# Substitutions in an antibody Fv against a cupin

The target is a cupin from Acetobacteraceae.

Target sequence: MKIAYLYGNLAKHEPFTIRVMMPAHSVIAPHTHNLDEMLTIISGSLDHYTGPKMNPSEGLHMEAGGFVHLPVNMAHALKAGDSGAVLQVSGVGPFVMVYVDPKDDPQHK

Starting Fv, numbered sequentially along each chain: VH: QVQLVQSGAEVKKPGSSVKVSCKASGYTFSLSVIHWVRQAPGQGLEWMGEIILLLGTTDYNQRFKGRVTITADESTSTAYMELSSLRSEDTAVYYCARQDLEEKQYLEIWGQGTLVTVSS VL: DIVMTQTPLSLSVTPGQPASISCRSSQSLQDEYGFAGLHWYLQKPGQSPQLLIYEVSNRASGVPDRFSGSGSGTDFTLKISRVEAEDVGVYYCMQDDWDSVTFGQGTKLEIK

Predicted structure:
């Protein structure tokens, strides 16, 4: 995966915008943020899951132009489609990720 | 002040493993991308893999897949690279490099390097 | 994997003269929005690599303005407008797409 920085400092209490490039079939595990997240699909496709689990039958398919607002502390996860996905994320920092399952956090292994 | 301090030089026998540490300071560790790059004597740079701490993801160079494992420990602000089934051609200086997602997101800091010598 | 080919592999320059290093990729590095993950590094003798230029043309913090990067598609160039003694070392281009990261072979710059 790759992160591109468009605007702001993710550690400060200020507006930010990043892009995340997800290879085909890659996964961002269920997690929450302590901010309102604005998520837009720039290219490709992904399945978007709200809630603490990624039930395969409950994924919402999203393609370029798709948008979701995630309220503070709403859990979500993402799985990139066959051609991968580029998504844009914006909000007001600091940008923090808390994994629903602590074992998915690379810093708790 | 931003620093990366790597563990010391090691001498290993073929077939063993090595685990190099990379201790970070100065910035929020969870907003880091940590790369591992090696350089054999007299040779160029070779990317081994990375960990994107914010996203909880690792990526490996296909050449090393199955032998390299990259991990991190937030409580100590330390990243690790473990290379298994060592061979003489794995003799190299191993570098960690940190790209921070904070105030200076295009500032990239490199560790001092760790010489790993693999010999019989 | 994307192959990065640097030319020349060795360069000897009189102080104060310009230098130019080419980097060519085996496939286009630009995405559909014009972004290219192409970066330049300098490794001075006995030191770790340091970032010079990121995303084709942006100078890293503290890099003198005599260093510039340009290019698009498969062809990229690092230029030094006036070479100084402190510029000696090995220069690497690097690409980082979302699937792979690869370095060029390096270009050794020496003072004549």
């Amino acid at each position: 995966m790759k992160i591109a920085y468009l605007y702001g400092n993710l550690a400060k209490h200020e507006p930010f915008t990043i892009r995340v490039m997800m290879p085909a079939h890659s996964v961002i595990a269920p997690h929450t943020h302590n901010l309102d997240e604005m998520l837009t699909i720039i290219s490709g496709s992904l399945d978007h899951y709200t809630g603490p689990k990624m039930n395969p039958s409950e994924g919402l398919h999203m393609e370029a132009g798709g948008f979701v607002h995630l309220p503070v502390n709403m859990a979500h996860a993402l799985k990139a489609g066959d051609s991968g996905a580029v998504l844009q994320v914006s909000g007001v920092g600091p940008f923090v990720m808390v994994y629903v399952d602590p074992k998915d956090d690379p810093q708790h292994k | 002040q931003v620093q990366l301090v790597q563990s010391g030089a090691e001498v290993k026998k073929p077939g063993s493993s090595v685990k190099v540490s990379c201790k970070a300071s100065g910035y929020t560790f969870s907003l880091s991308v940590i790369h591992w790059v090696r350089q054999a004597p007299g040779q160029g740079l070779e990317w081994m893999g990375e960990i994107i701490l914010l996203l909880g993801t690792t990526d490996y160079n296909q050449r090393f897949k199955g032998r390299v494992t990259i991990t991190a420990d937030e409580s100590t602000s330390t990243a690790y690279m473990e290379l298994s089934s060592l061979r003489s051609e794995d003799t190299a200086v191993y570098y960690c490099a940190r790209q921070d997602l904070e105030e200076k997101q295009y500032l990239e800091i490199w560790g001092q390097g760790t010489l790993v010598t693999v010999s019989s | 994997d994307i192959v990065m080919t640097q030319t020349p592999l060795s360069l000897s320059v009189t102080p104060g003269q310009p230098a130019s290093i080419s980097c060519r990729s085996s496939q286009s590095l630009q995405d559909e929005y014009g972004f290219a993950g192409l970066h330049w590094y300098l490794q001075k003798p006995g030191q770790s690599p340091q970032l010079l230029i990121y995303e084709v043309s942006n100078r890293a913090s503290g890099v003198p303005d005599r260093f510039s990067g340009s290019g698009s598609g498969t062809d990229f160039t690092l230029k030094i407008s006036r070479v100084e003694a402190e510029d000696v070392g090995v220069y690497y281009c690097m690409q980082d797409d979302w699937d792979s990261v690869t370095f060029g072979q390096g270009t050794k710059l020496e003072i004549k």

None of these binders has been made or assayed, so every structure and outcome here is a prediction.

## VH Leu55Asp

Q: What happens when aspartate replaces this CDR-H2 leucine?

A: The mutant ranks far lower than the starting design, which remains the template. VH Leu55 rests against target Ile3 and Val20 and has a backbone hydrogen bond to target Tyr99. With aspartate, the model cannot place the binder reliably. A charge is probably costly to bury against such nonpolar neighbours.

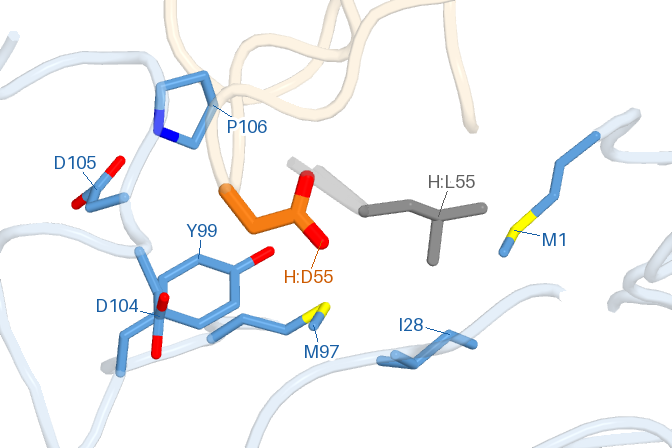
VH Leu55Asp laid onto the starting pose, with the old side chain gray, the new one orange, and target residues including Met1, Met97 and Tyr99 blue. Only one of the repeated predictions is pictured each time, with dashes for its possible hydrogen bonds; only those that persist from model to model count as bonds in the text.

## VH Glu102Asn

Q: How does a shorter, neutral side chain fare here in CDR-H3?

A: Glu102Asn scores above the template and is carried forward. The glutamate lies against target Ala11, whereas asparagine contacts target Asn9 and hydrogen-bonds to both that residue and the backbone of target Leu10. An amide can donate as well as accept hydrogen bonds, which seems to suit this loop. Elsewhere, VL Trp98 gains a backbone hydrogen bond with target Met1.

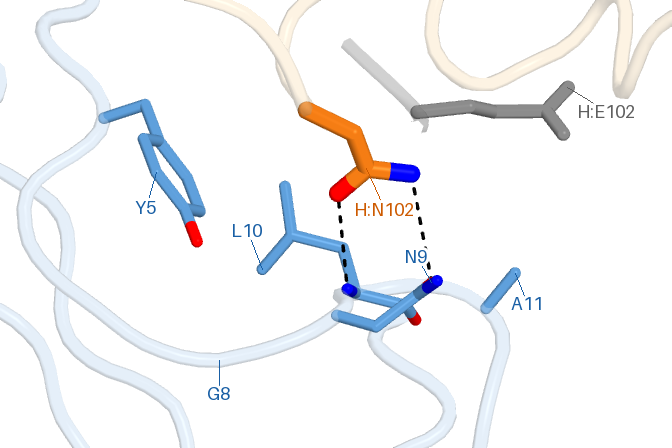
VH Glu102Asn beside target Asn9, Leu10 and Ala11, with the old binder laid onto the new pose.

## VH Glu103Ser

Q: What does serine do in place of the neighbouring glutamate?

A: This mutant is more likely to bind, by the model, and becomes the template. The glutamate has no consistent partner on the target, and serine only grazes target Tyr5. So light a contact explains little, and the benefit may come from removing a long, charged side chain.

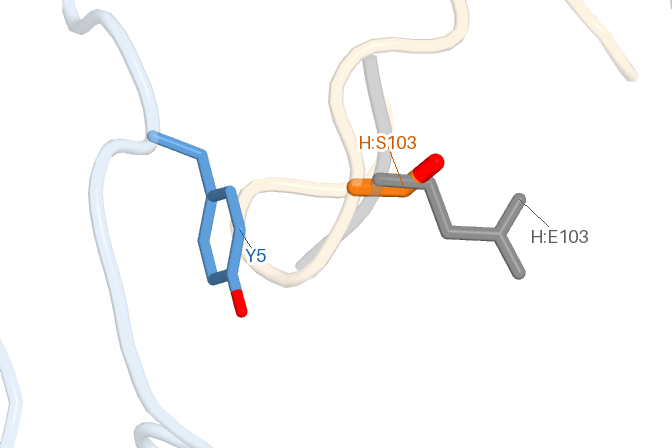
VH Glu103Ser next to target Tyr5.

## VH Asp100Tyr

Q: Does an aromatic ring at this CDR-H3 position change anything?

A: The mutant ranks about level with the template, so aspartate stays. Neither side chain keeps a contact with the target. VL Trp98 loses its contact with target Val86, with no evident net cost.

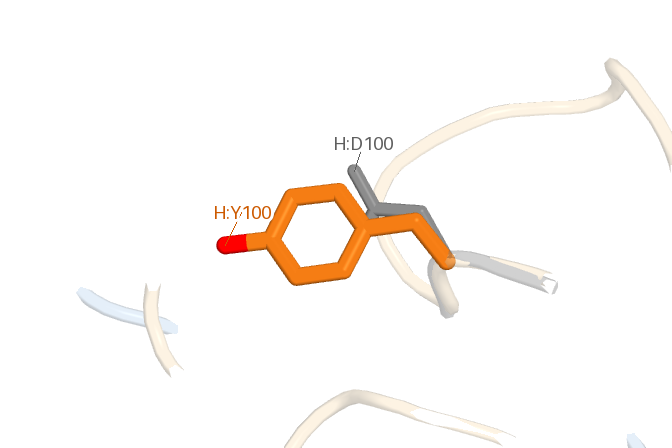
VH Asp100Tyr, with no target residue near enough to be drawn.

## VH Ser103Tyr

Q: How does tyrosine compare with serine at VH position 103?

A: It scores below serine, and the template is unchanged. Despite its size, the ring merely brushes target Tyr5, as serine does. Elsewhere, VH Leu54 picks up target Ile3 while VL Trp98 loses target Pro23. The added bulk appears to bring no useful packing of its own.

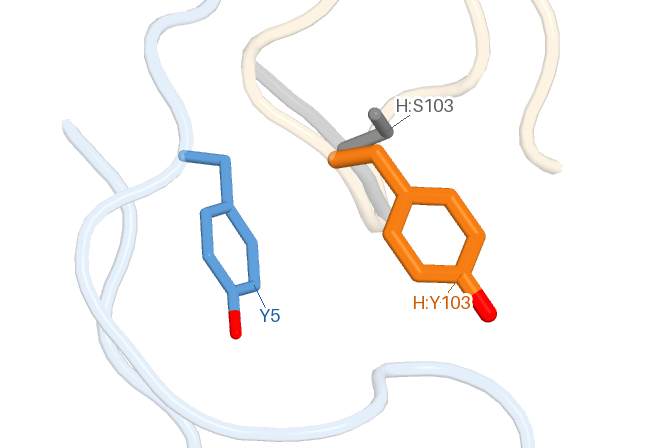
VH Ser103Tyr next to target Tyr5.

## VH Ile52Leu

Q: What comes of moving a side-chain branch in CDR-H2?

A: Ile52Leu is favored by the calculation and joins the template. Where the isoleucine touches only target Met1 in the preceding template, leucine lies along target Met1, Lys2 and Ile3. VH Glu50 also gains a salt bridge with target Lys2, although backbone hydrogen bonds are lost between VH Gly56 and target Tyr99 and between VL Asp96 and target Lys2. The two residues are nonpolar isomers, so the likely difference is how their shapes fit the target's N-terminus.

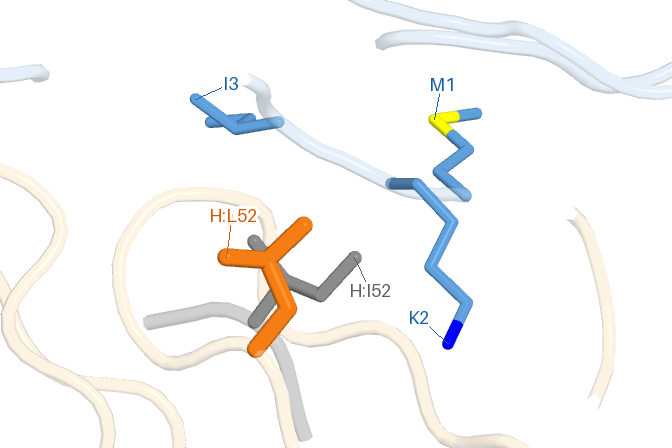
VH Ile52Leu with target Met1, Lys2 and Ile3.

## VH Leu54Gln

Q: What if this CDR-H2 leucine becomes a polar glutamine?

A: By the model, the mutant is far less likely to bind, and leucine is retained. VH Leu54 sits against target Phe95 and Met97, while the glutamine version yields no dependable bound arrangement. Those greasy side chains presumably offer an amide little to replace its hydrogen bonds with water.

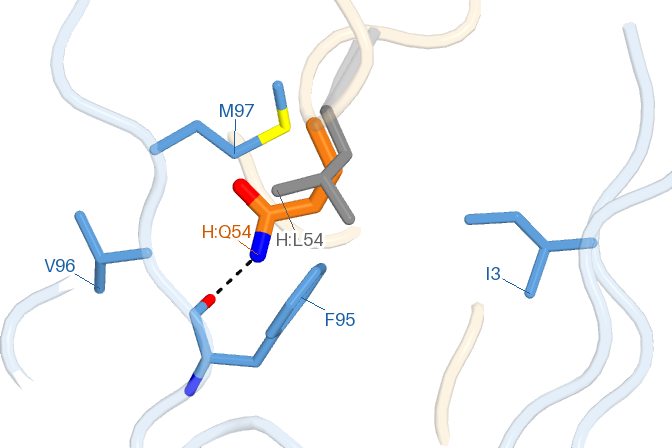
VH Leu54Gln with target Ile3, Phe95, Val96 and Met97.

## VH Asn102Trp

Q: How does the largest side chain fare at VH position 102?

A: Tryptophan ranks far lower, so the template keeps asparagine. The indole still touches target Asn9, but the hydrogen bonds to target Asn9 and Leu10 disappear, along with the packing against Leu10. In CDR-H2, VH Leu52 loses target Met1 and VH Leu54 loses target Met97, suggesting that the bulky ring also shifts how the binder sits.

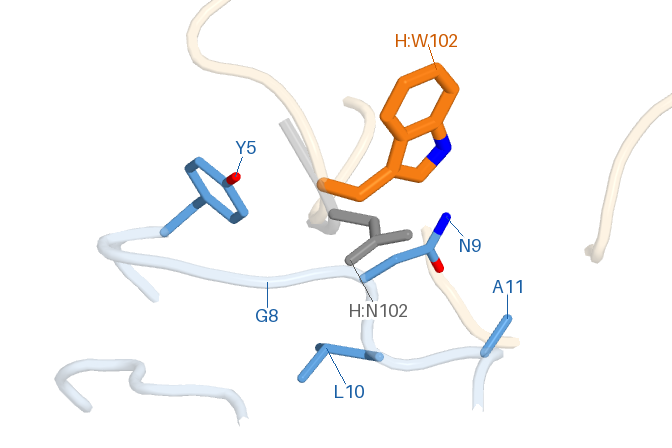
VH Asn102Trp near target Tyr5, Asn9 and Leu10.

## VH Asp100Tyr alongside Leu52

Q: What does Asp100Tyr do now that the template carries VH Leu52?

A: This time it ranks higher, and it is adopted. Aspartate has no lasting target contact, and tyrosine just reaches target Ala11. More changes at a distance: VH Ile51 meets target Gln107, which also forms backbone hydrogen bonds with VH Gly56 and the framework residue VH Ala72. Meanwhile, VH Leu55 leaves target Ile3 and VH Thr57 leaves target Met1.

Only Ile52Leu separates this template from the one in which tyrosine makes no difference. The effect therefore seems to depend on context, perhaps through an adjustment of the whole pose.

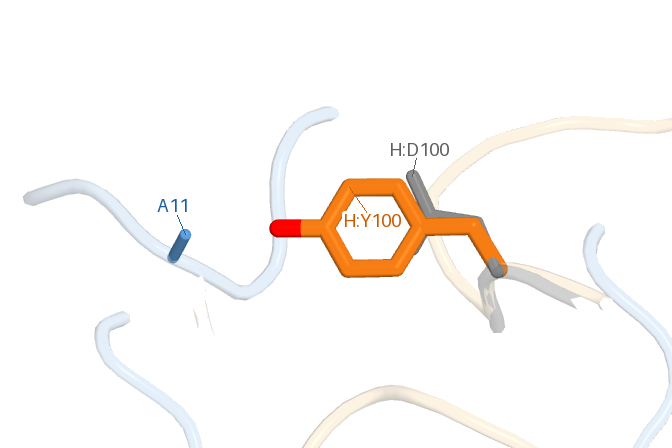
VH Asp100Tyr next to target Ala11.

## VH Leu31Asn

Q: What follows when asparagine replaces this CDR-H1 leucine?

A: The calculation strongly disfavors the substitution, and it is dropped. Both side chains contact target Leu10 and Ala11, but a polar amide is probably a poor match for that nonpolar pair. VH Asn102 also stops packing against target Leu10, and VH Lys104 against target Tyr5. New contacts, including VH Thr28 with target Ala11, apparently do not compensate.

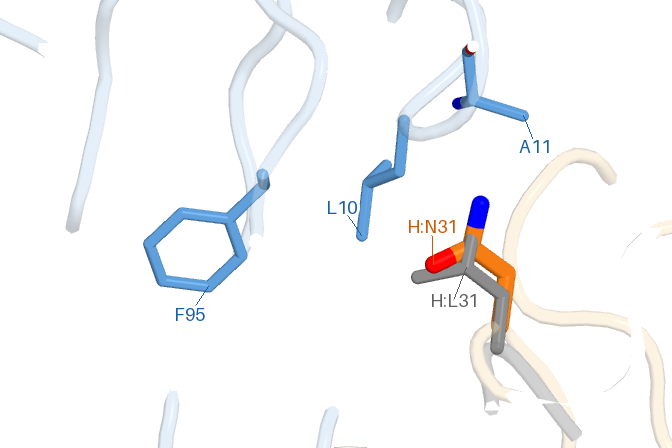
VH Leu31Asn with target Leu10, Ala11 and Phe95.

## VH Ser103Thr

Q: Does an extra methyl group matter at VH position 103?

A: Threonine scores about the same as serine, which stays in the template. Each is small, carries a hydroxyl and only skims target Tyr5, so there seems to be room for the methyl but little for it to do.

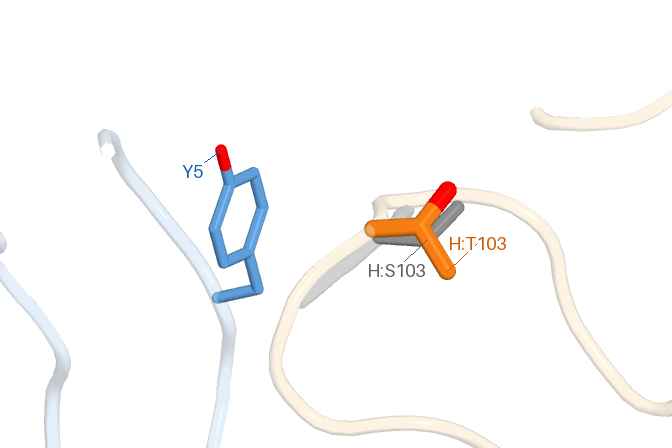
VH Ser103Thr next to target Tyr5.

## VH Ser103Arg

Q: How about a positive charge at the same site?

A: Ser103Arg is less likely to bind, by the model, and is not kept. Arginine can stack on aromatic rings, yet its contact with target Tyr5 is as marginal as serine's. The contacts do not explain the drop, but the results for glutamate, tyrosine and arginine together suggest a preference for small residues.

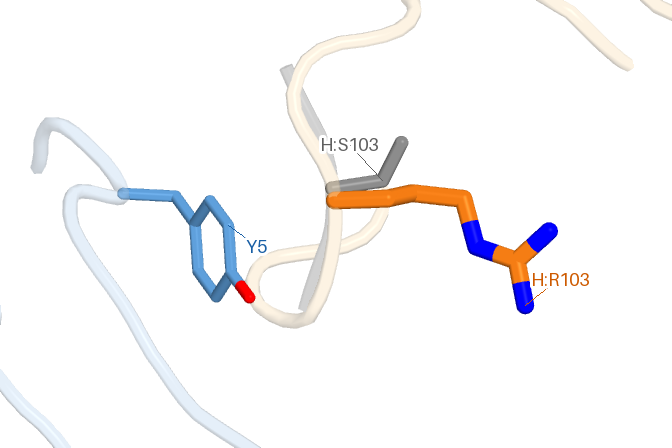
VH Ser103Arg next to target Tyr5.

## VH Asn102Glu

Q: What happens when the starting glutamate returns to the current template?

A: The mutant scores far below the template, so asparagine remains. Glutamate lies against target Tyr5, Asn9 and Leu10 and keeps the hydrogen bond to the Leu10 backbone, but it lacks the one to Asn9. Target Gln107 also trades VH Ile51, Gly56 and Ala72 for VH Leu53. Since tryptophan misses the Asn9 hydrogen bond too, that bond is a plausible source of asparagine's advantage.

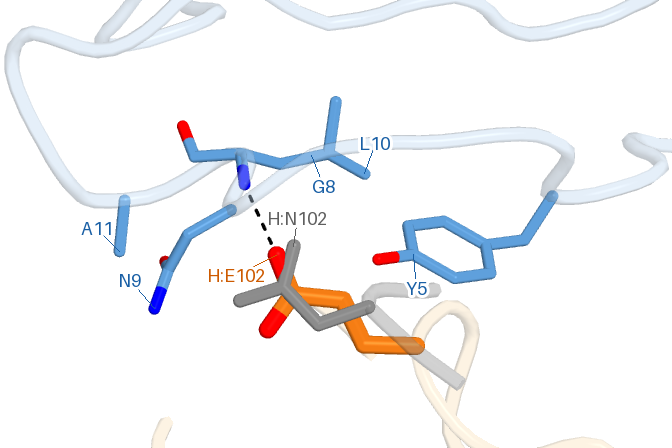
VH Asn102Glu near target Tyr5, Asn9 and Leu10.

## VH Tyr100Asn

Q: How does a small, neutral residue compare with tyrosine at VH position 100?

A: Asparagine is disfavored by the calculation, and tyrosine stays. The faint contact with target Ala11 goes, as do the links from VH Ile51 and Gly56 to target Gln107 and the backbone hydrogen bond between VH Leu55 and target Tyr99. Other contacts appear, such as VH Glu74 with target Gln107. Asparagine and tyrosine are both uncharged, so tyrosine probably contributes more than the removal of aspartate's charge.

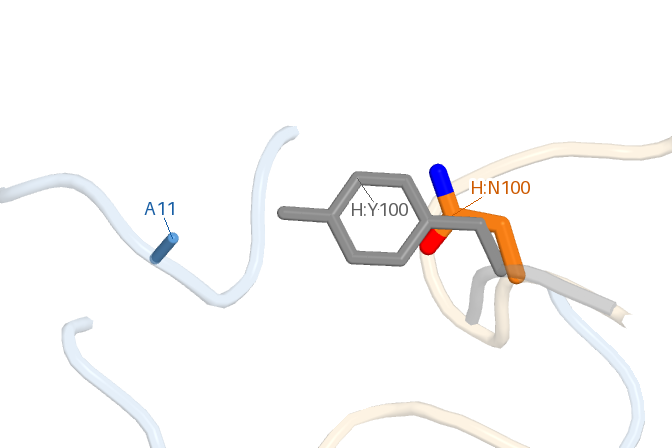
VH Tyr100Asn next to target Ala11.

## VH Ile52Leu, Asp100Tyr, Glu102Asn and Glu103Ser together

The best design in the series carries these four substitutions and an unchanged VL. It ranks far higher than the starting design, and its interface is predicted with confidence.

Final Fv: VH: QVQLVQSGAEVKKPGSSVKVSCKASGYTFSLSVIHWVRQAPGQGLEWMGEILLLLGTTDYNQRFKGRVTITADESTSTAYMELSSLRSEDTAVYYCARQYLNSKQYLEIWGQGTLVTVSS VL: DIVMTQTPLSLSVTPGQPASISCRSSQSLQDEYGFAGLHWYLQKPGQSPQLLIYEVSNRASGVPDRFSGSGSGTDFTLKISRVEAEDVGVYYCMQDDWDSVTFGQGTKLEIK

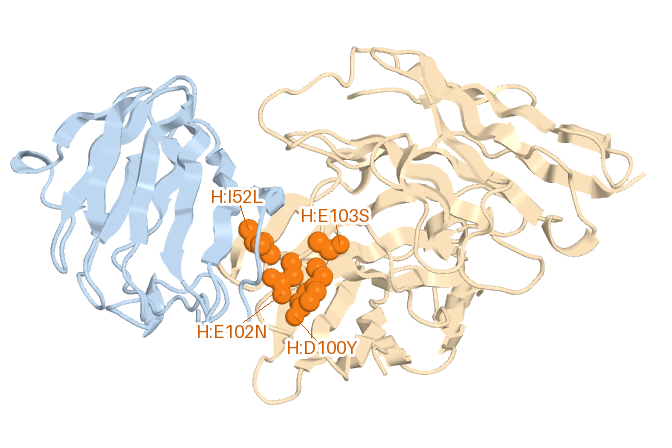
The final complex, with the target pale blue, the binder pale orange, and VH Leu52, Tyr100, Asn102 and Ser103 as orange spheres.

## What this target wants from a binder

The predictions favor leucines against the target's nonpolar patches: VH Leu31 on target Leu10 and Ala11, VH Leu52 on target Met1 and Ile3, VH Leu54 on target Phe95 and Met97, and VH Leu55 on target Met1 and Met97. The aromatic VL Tyr33, Phe35 and Trp98 cover target strand residues including Met21, Ile42 and Val86, and VH Glu50 pairs with target Lys2, though no mutant tests these positions.

In CDR-H3, the model prefers asparagine at VH 102, hydrogen-bonded to target Asn9 and the Leu10 backbone, followed by a small serine or threonine at VH 103. Tyrosine is favored at VH 100 once VH Leu52 is present, despite scarcely reaching the target.

The predicted choices to avoid are polar or charged replacements for the leucines at VH 31, 54 and 55, and a bulky or acidic residue at VH 102. Long or bulky side chains at VH 103 carry a smaller but clear computed cost.